The target is a bacterial IS3 family transposase.

Target sequence: MKAKYKNHQIETNEKRIKNHLNRAFNREQPMETLVSDLTYVKVGGTWHYICLFIDLFNREIVGYSAGKNKDANLVSKAISRINHNLEQIKLFHTDRDKEFDNHLIDEVLETFKIKRSLSTKGCPYDNAVAEATMKAMKTEFVKQMQFENLEQLETELFDYVNWYNNFRPHSSLQYLTPVAFKNIHMKTV

Starting minibinder sequence: MTLEELEEIVERSKKKPGVRYIITVEDEDGNIIEVPSPPGDYMGALALSLFLEGVNVLEVREVEQ

Structure prediction before any mutation:
Amino acid sequence: MKAKYKNHQIETNEKRIKNHLNRAFNREQPMETLVSDLTYVKVGGTWHYICLFIDLFNREIVGYSAGKNKDANLVSKAISRINHNLEQIKLFHTDRDKEFDNHLIDEVLETFKIKRSLSTKGCPYDNAVAEATMKAMKTEFVKQMQFENLEQLETELFDYVNWYNNFRPHSSLQYLTPVAFKNIHMKTV
Amino acid sequence: MTLEELEEIVERSKKKPGVRYIITVEDEDGNIIEVPSPPGDYMGALALSLFLEGVNVLEVREVEQ
């Protein structure tokens, strides 16, 4: 039965998260490790793309973008929407390096001394968080709406991200929202 | 609950904007947790989304206003 497998996976992930924290840094903080991924969305009969940047600390979507092209501009736009101090970021994970292989991204990483990590075999926990986030967004948002144009997608995505961060309860966060989890477990600096 | 039941809730919620729900789940330790739906138009799909994540969703109820 899938329920038993899922429970085992949950316990394993909790142990791996603790090991990842000990292995990478003494203690993870908000904005310390980000994961990014892309997904498809149909808009007016053509494929468009959504890029998300996700904070592994609390699963918060900290950057997002939508666009007609799966390219560096899409990723760059998502980074530009991160309204946190980029100097806090230590590690940036992706599982799709072609879209992140451009000089603008390289300049951001070099400027802020951010280590790049390329996953699938290197950081399975990070893939699982990005995959779960995309799955939730597809189920709750993408599949529930019809988008006529990019402007509408952008407006609705803004509302979804705000709802996701501030109102959506997460089973992995003991049914707290990303923002509430962060506020409860964050050390004041 | 079943996938079919949860998909039906999603379709009904699209015809009832602003309705809120309480989602009853069971955690790994067997505790029964009531998860009140937050405000927002996405709530008909939250229970389905939790189910697809592997959460044991026991019940979804409309909240009386």

All structures and shifts in binding described here were computed, not measured.

## Design 1: M43V+A45Y

Both changes fell in the binder's second helix, where Met43 grazed the target's Trp163 and Ala45 rested against its Glu140 and Gln144. The design ranked far worse than the start, which remained the current lead. Val43 made no lasting contact, Tyr45 kept only Gln144, and the binder shifted, breaking the hydrogen bond from its Lys14 to Gln144. An aromatic ring may be too large for the alanine's place, although the two changes were not separated.

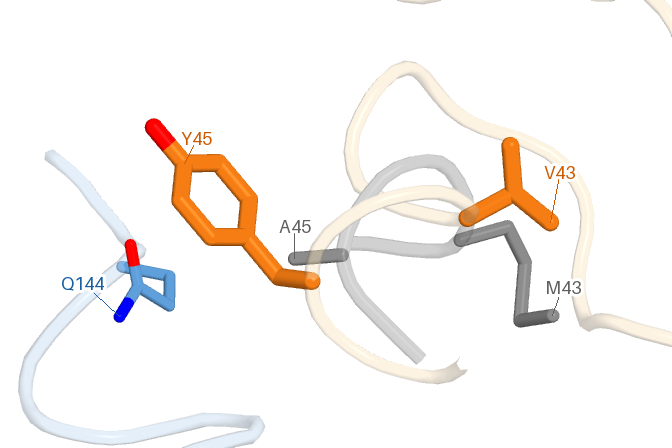
M43V+A45Y near target Gln144, with the old binder overlaid on the new pose; old side chains are gray, new ones orange and target residues blue. In every panel, a dashed line is a polar contact in that particular model; some don't hold up in repeat predictions, and the text doesn't count them.

## Design 2: G40S+E59K

Binder Gly40, in a loop, brushed the target's Trp163, while Glu59 in the third strand had no regular partner. The pair was predicted to be harmless but brought no gain and was dropped. Ser40 lay against Trp163 and hydrogen-bonded to it, and binder Tyr42 gained a hydrogen bond to target Asp159. However, the backbone of binder Pro39 lost its own bond to Trp163, so one interaction may simply have replaced another. Lys59 stayed out of the interface.

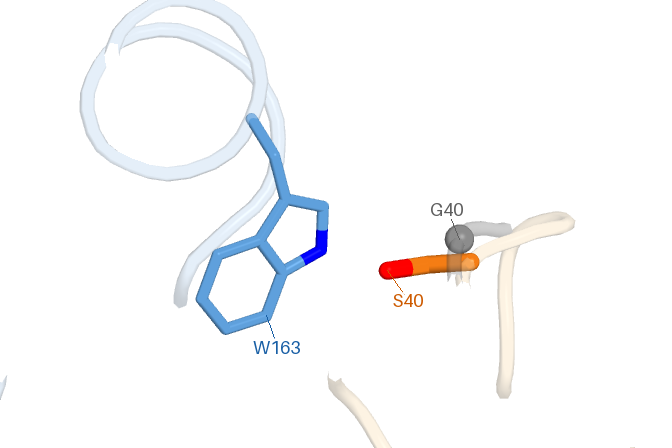
G40S beside target Trp163.

## Design 3: A45I

This change enlarged binder Ala45, whose methyl group sat against the target's Glu140 and Gln144. It was expected to reduce affinity, and alanine was retained. Ile45 touched the same two residues, but binder Ser49, one helical turn along, lost contact with target Thr139. The branched side chain probably kept the helix from settling as closely against the target.

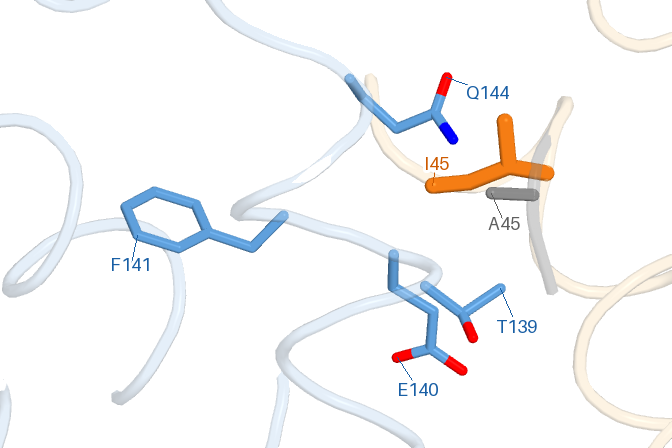
A45I among target Thr139, Glu140, Phe141 and Gln144.

## Design 4: Y42I+G54R

Two binder loop residues changed: Tyr42, which lay against the target's Tyr160 and Trp163, and Gly54, which had no consistent contact. A large predicted loss followed. The variant could not be placed reliably on the target, leaving its contacts unknown. Isoleucine lacks the broad, flat face that tyrosine offers to aromatic neighbors, which is one plausible cause. Replacing a flexible glycine may also have strained the other loop.

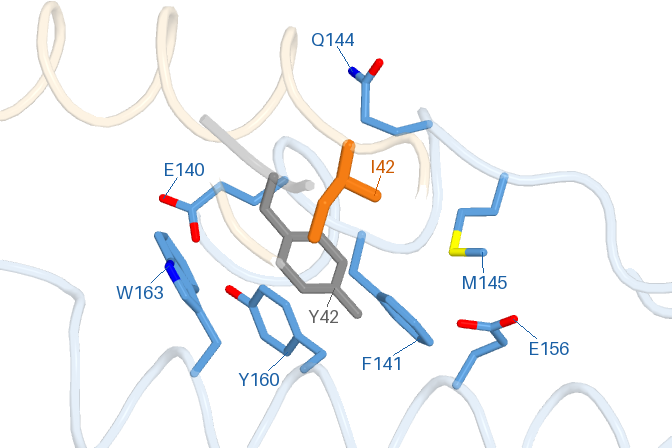
Y42I with surrounding target residues, including Phe141, Tyr160 and Trp163.

## Design 5: A45L+L48I

In the binder's second helix, Ala45 met the target's Glu140 and Gln144, and Leu48 leaned on its Thr139. Changing both was predicted to destabilize the complex greatly, and no dependable binding arrangement emerged. Crowding at position 45 would agree with the tyrosine and isoleucine variants, though moving the side-chain branch nearer the backbone at position 48 may have added to the cost.

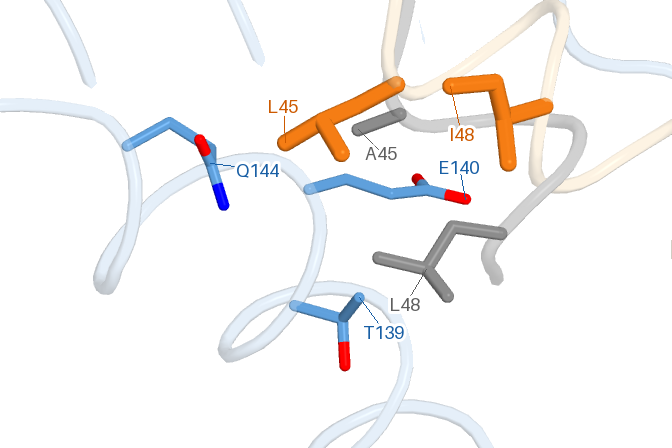
A45L+L48I facing target Thr139, Glu140 and Gln144.

## Design 6: E53P

At the end of the same helix, binder Glu53 formed a salt bridge with target Arg168 and a hydrogen bond with target Ser171. With proline there, the design ranked far worse, and its position on the target was uncertain. Proline has no charge to pair with arginine and no backbone amide hydrogen to sustain a helix. Either deficiency could account for the result.

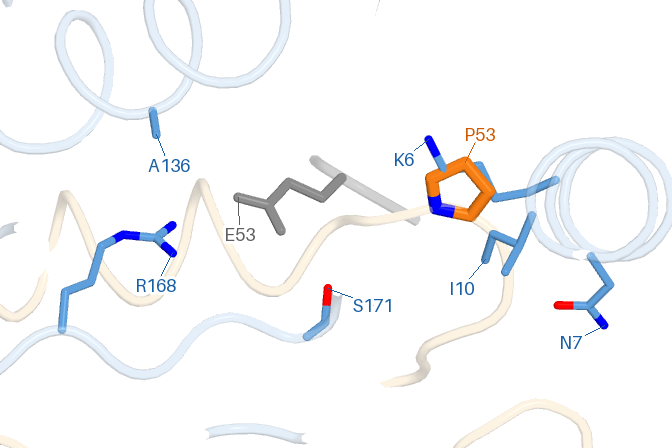
E53P overlaid on the earlier design's pose, near target residues including Ala136, Arg168 and Ser171.

## Design 7: Y42N+V55W

Binder Tyr42 engaged the target's Tyr160 and Trp163, whereas Val55, in the loop after the second helix, only skimmed its Ser171 and Tyr175. The combination was predicted to be harmful. The binder moved, and Asn42 hydrogen-bonded to target Gln144 instead of meeting the aromatic pair. Trp55 spread over target Pro169, His170, Ser171 and Tyr175, while binder Val25 and Val35 lost touch with Tyr175. The new contacts apparently did not repay those surrendered, although neither change can be blamed alone.

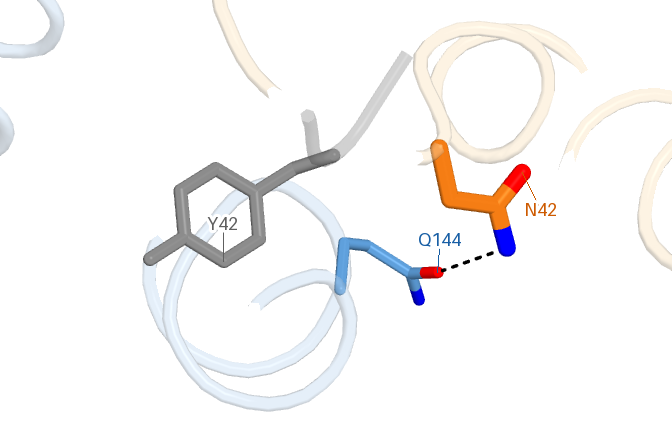
Y42N beside target Gln144, with the old binder overlaid on the new pose.

## Design 8: L52S+E53K

Binder Leu52 made a backbone hydrogen bond to target Lys135, and its helical neighbor Glu53 paired with the target's Arg168 and Ser171. The double change was expected to reduce affinity sharply. No trustworthy model of the complex resulted. Lysine would bring a positive charge toward Arg168, so this loss, like that with proline, suggested a need for an acidic residue. Losing the hydrophobic leucine may have mattered too.

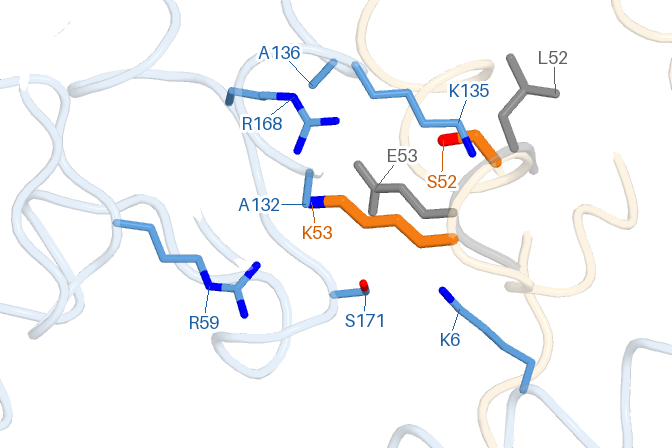
L52S+E53K overlaid on the earlier design's pose, near target residues including Lys135, Arg168 and Ser171.

## Design 9: V35L+S37Q

On the binder's second strand, Val35 touched the target's Pro169 and Tyr175, while Ser37 had no persistent partner. This design ranked better and became the current lead, carrying both changes forward. Leu35 contacted only Tyr175, and Gln37 made no lasting contact. Elsewhere, binder Tyr42 gained a hydrogen bond to target Asp159, and binder Pro38 parted from target Trp163. The same Tyr42 bond had appeared in design 2 without benefit, so the contacts offered no clear explanation.

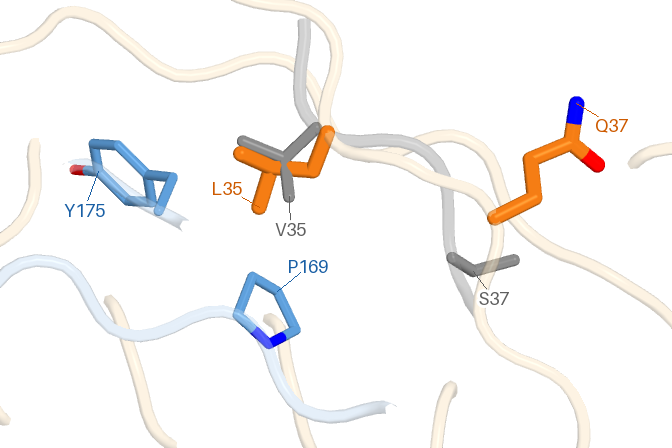
V35L+S37Q with target Pro169 and Tyr175.

## Design 10: V10I+P36E

Val10, in the binder's first helix, lay just within reach of target Gln144, and Pro36, in its second strand, made no regular contact. Predicted affinity was essentially unchanged, so the current lead stood. Neither new side chain engaged the target more than the old one had. Binder Gln37 gained hydrogen bonds to target Trp163 and the backbone of target Phe167, but binder Pro39 lost its contacts with those residues, perhaps an even exchange.

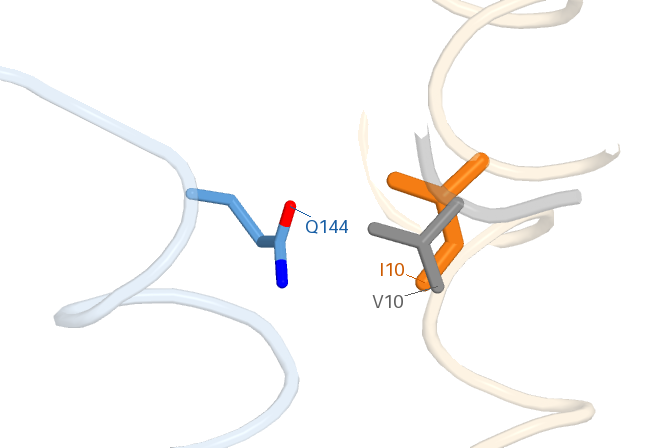
V10I near target Gln144.

## Design 11: L46E

Leu46 projected from the binder's second helix toward the target's Trp163, Arg168 and Pro169, touching all three. Glutamate here was predicted to be very harmful and left the binding geometry unresolved. Although the nearby arginine might seem to invite an acid, the leucine probably occupied a largely nonpolar recess. A carboxylate buried there would give up its surrounding water for little return.

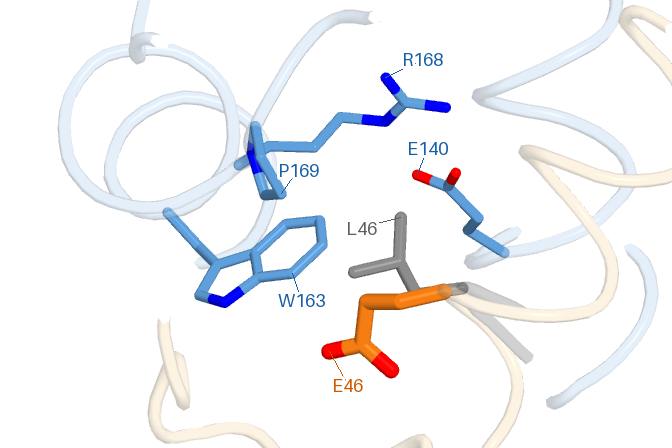
L46E overlaid on the earlier design's pose, with target Glu140, Trp163, Arg168 and Pro169.

## Design 12: P39S+G44A

The binder's loop residue Pro39 rested on target Phe167 and made a backbone hydrogen bond to target Trp163. Gly44, in the binder's second helix, had no stable contact. The pair gave a predicted gain and was kept in the current lead.

Neither Ser39 nor Ala44 held on to the target, but the binder repositioned. Its Leu35 reached target Pro169, and its Gln37 hydrogen-bonded to Trp163 and the Phe167 backbone, while some packing against target Gln144 and Thr139 was lost. Design 10 had gained the same contacts without improving, so the cause may lie within the binder. Alanine, for example, generally supports a helix better than glycine does.

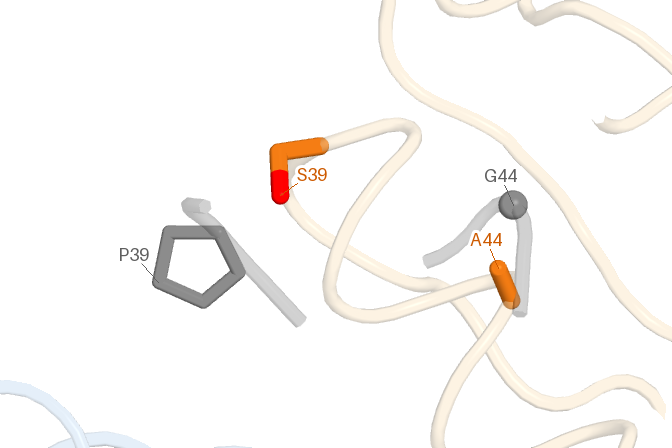
P39S+G44A with the old binder overlaid on the new pose and no target residue close enough to draw.

## Design 13: L35F+Q37M

In the current lead, Leu35 lay against the target's Pro169 and Tyr175, and Gln37 hydrogen-bonded to its Trp163 and Phe167. Replacing both produced a large predicted loss, with no convincing placement of the binder. Methionine is close to glutamine in size but cannot reproduce the hydrogen bonds of an amide, and phenylalanine may have overfilled the leucine's space. Their separate effects remained unknown.

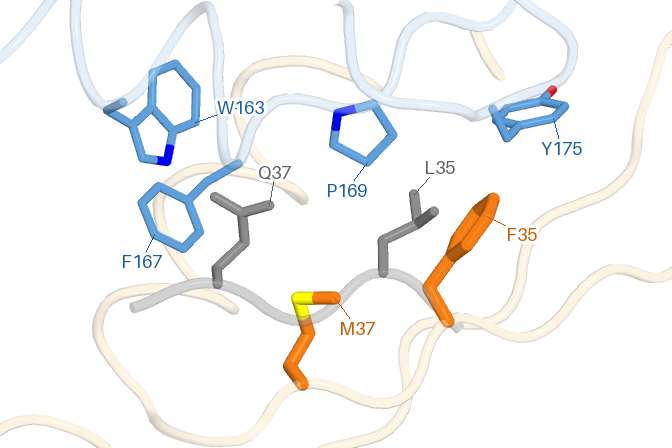
L35F+Q37M with target Trp163, Phe167, Pro169 and Tyr175.

## Design 14: D29W+N31S

Binder Asp29, in a loop, and Asn31, in the second strand, both lacked regular contact with the target. The design ranked level with the current lead and was not adopted. Trp29 and Ser31 found no lasting partners either, suggesting that even a large hydrophobic side chain adds little when it lies outside the interface.

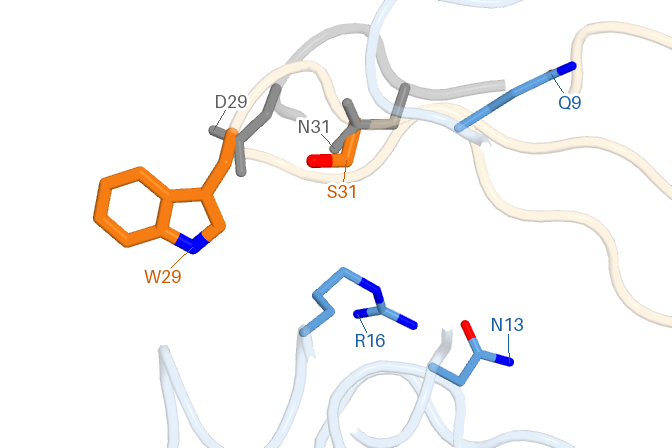
D29W+N31S with target Gln9, Asn13 and Arg16.

## Design 15: L46I+V55W

Binder Leu46 now nestled against the target's Trp163 and Pro169, while Val55 made glancing contact with its Tyr175. Together the changes were predicted to destabilize the complex severely, and the new contacts could not be assigned. Isoleucine branches closer to the backbone than leucine and may fit this site poorly despite being similarly hydrophobic. Yet tryptophan at position 55 had also accompanied a loss in design 7, so either change could have been responsible.

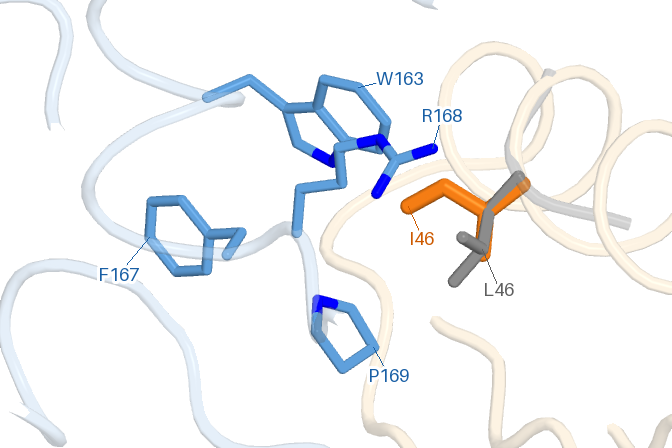
L46I overlaid on the earlier design's pose, with target Trp163, Phe167, Arg168 and Pro169.

## Design 16: M43G

Met43, at the beginning of the binder's second helix, had no sustained target contact in the current lead. Removing its side chain was expected to enhance affinity, and this design took over as the current lead. Gly43 made no lasting contact itself, but the binder shifted. Its Lys14 met and hydrogen-bonded to target Gln144, and its Ser49 regained target Thr139, while its Pro38 left target Trp163 and its Tyr42 lost a bond to the backbone of target Asp159. The benefit was presumably indirect, with a smaller, more flexible residue letting the helix seat differently.

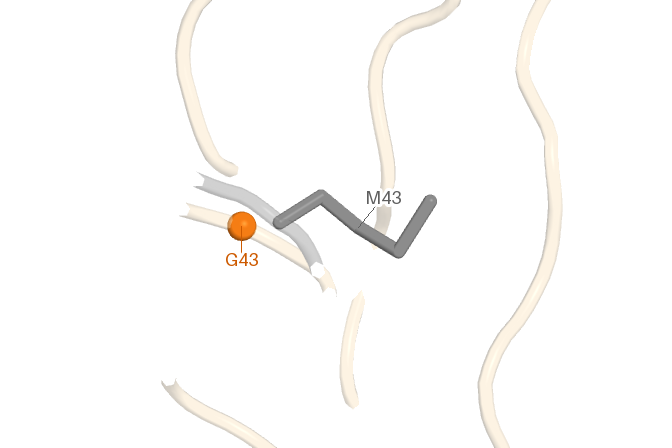
M43G, with no target residue near enough to be shown.

## Design 17: L50G

Farther along that helix, binder Leu50 made only marginal contact with target Pro169. The glycine variant ranked far worse. Gly50 had no regular partner, and the binder moved, losing the hydrogen bonds from its Gln37 to target Trp163 and Phe167 and from its Ser49 to target Arg168. Leu50 may have braced the binder's own fold. Glycine also tends to be more disruptive within a helix than at its start, which could explain the contrast with M43G.

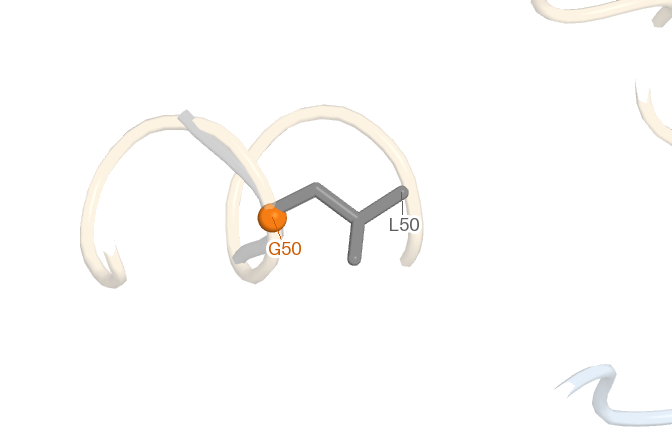
L50G with the old binder overlaid on the new pose and no target residue within drawing range.

## Design 18: P36E+D41K

Binder Pro36 had no consistent partner, while the binder's loop residue Asp41 sat near another negative charge, target Asp159. The changes were predicted to be neutral and were not kept. Lys41 replaced the like-charge pairing with a salt bridge to target Glu156, and Glu36 remained unengaged. If these charges were exposed to water, screening could explain why a seemingly better match made so little difference.

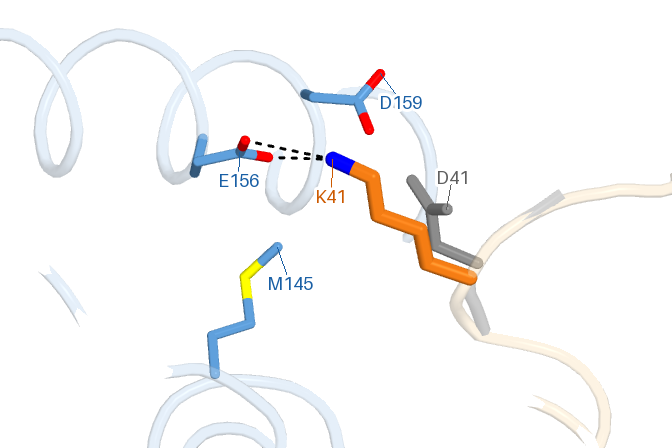
D41K with target Met145, Glu156 and Asp159.

## What the predictions favor

The best design overall was design 16, which carried V35L+S37Q+P39S+M43G+G44A. It ranked far better than the start, and its interface was modelled with confidence.

Final sequence: MTLEELEEIVERSKKKPGVRYIITVEDEDGNIIELPQPSGDYGAALALSLFLEGVNVLEVREVEQ

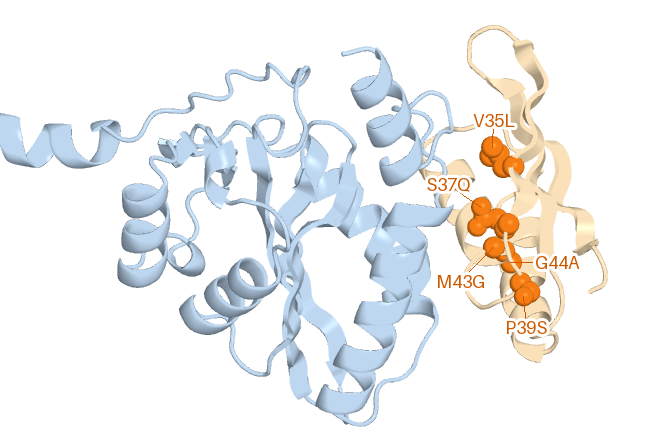
The whole final complex, with the target pale blue, the binder pale orange and side chains that differ from the start as orange spheres.

The predictions favor a binder that covers the target's nonpolar surface at Tyr160, Trp163, Phe167, Pro169 and Tyr175. On the binder, this means tyrosine at position 42 for the first two rings, leucine at 46 against Trp163 and Pro169, and aliphatic residues at 25, 33, 35 and 55 around Tyr175. Polar contacts complete the site: binder Gln37 bonds to target Trp163 and the Phe167 backbone, binder Ser49 to target Glu140 and Arg168, and binder Lys14 to target Gln144, while an acid at binder position 53 pairs with Arg168. Positions 14, 25, 33 and 49 were never varied, so their roles rest on modelled contacts alone.

In the binder's second helix, the predictions favor glycine at 43, a small alanine at 45 and leucine at 50, even though positions 43 and 50 scarcely meet the target. Single changes argue against added bulk at 45, an acid at 46, glycine at 50 and proline at 53. Paired changes argue, less directly, against losing the ring at 42, reversing the charge at 53, placing tryptophan at 55, or combining an aromatic residue at 35 with loss of the amide at 37.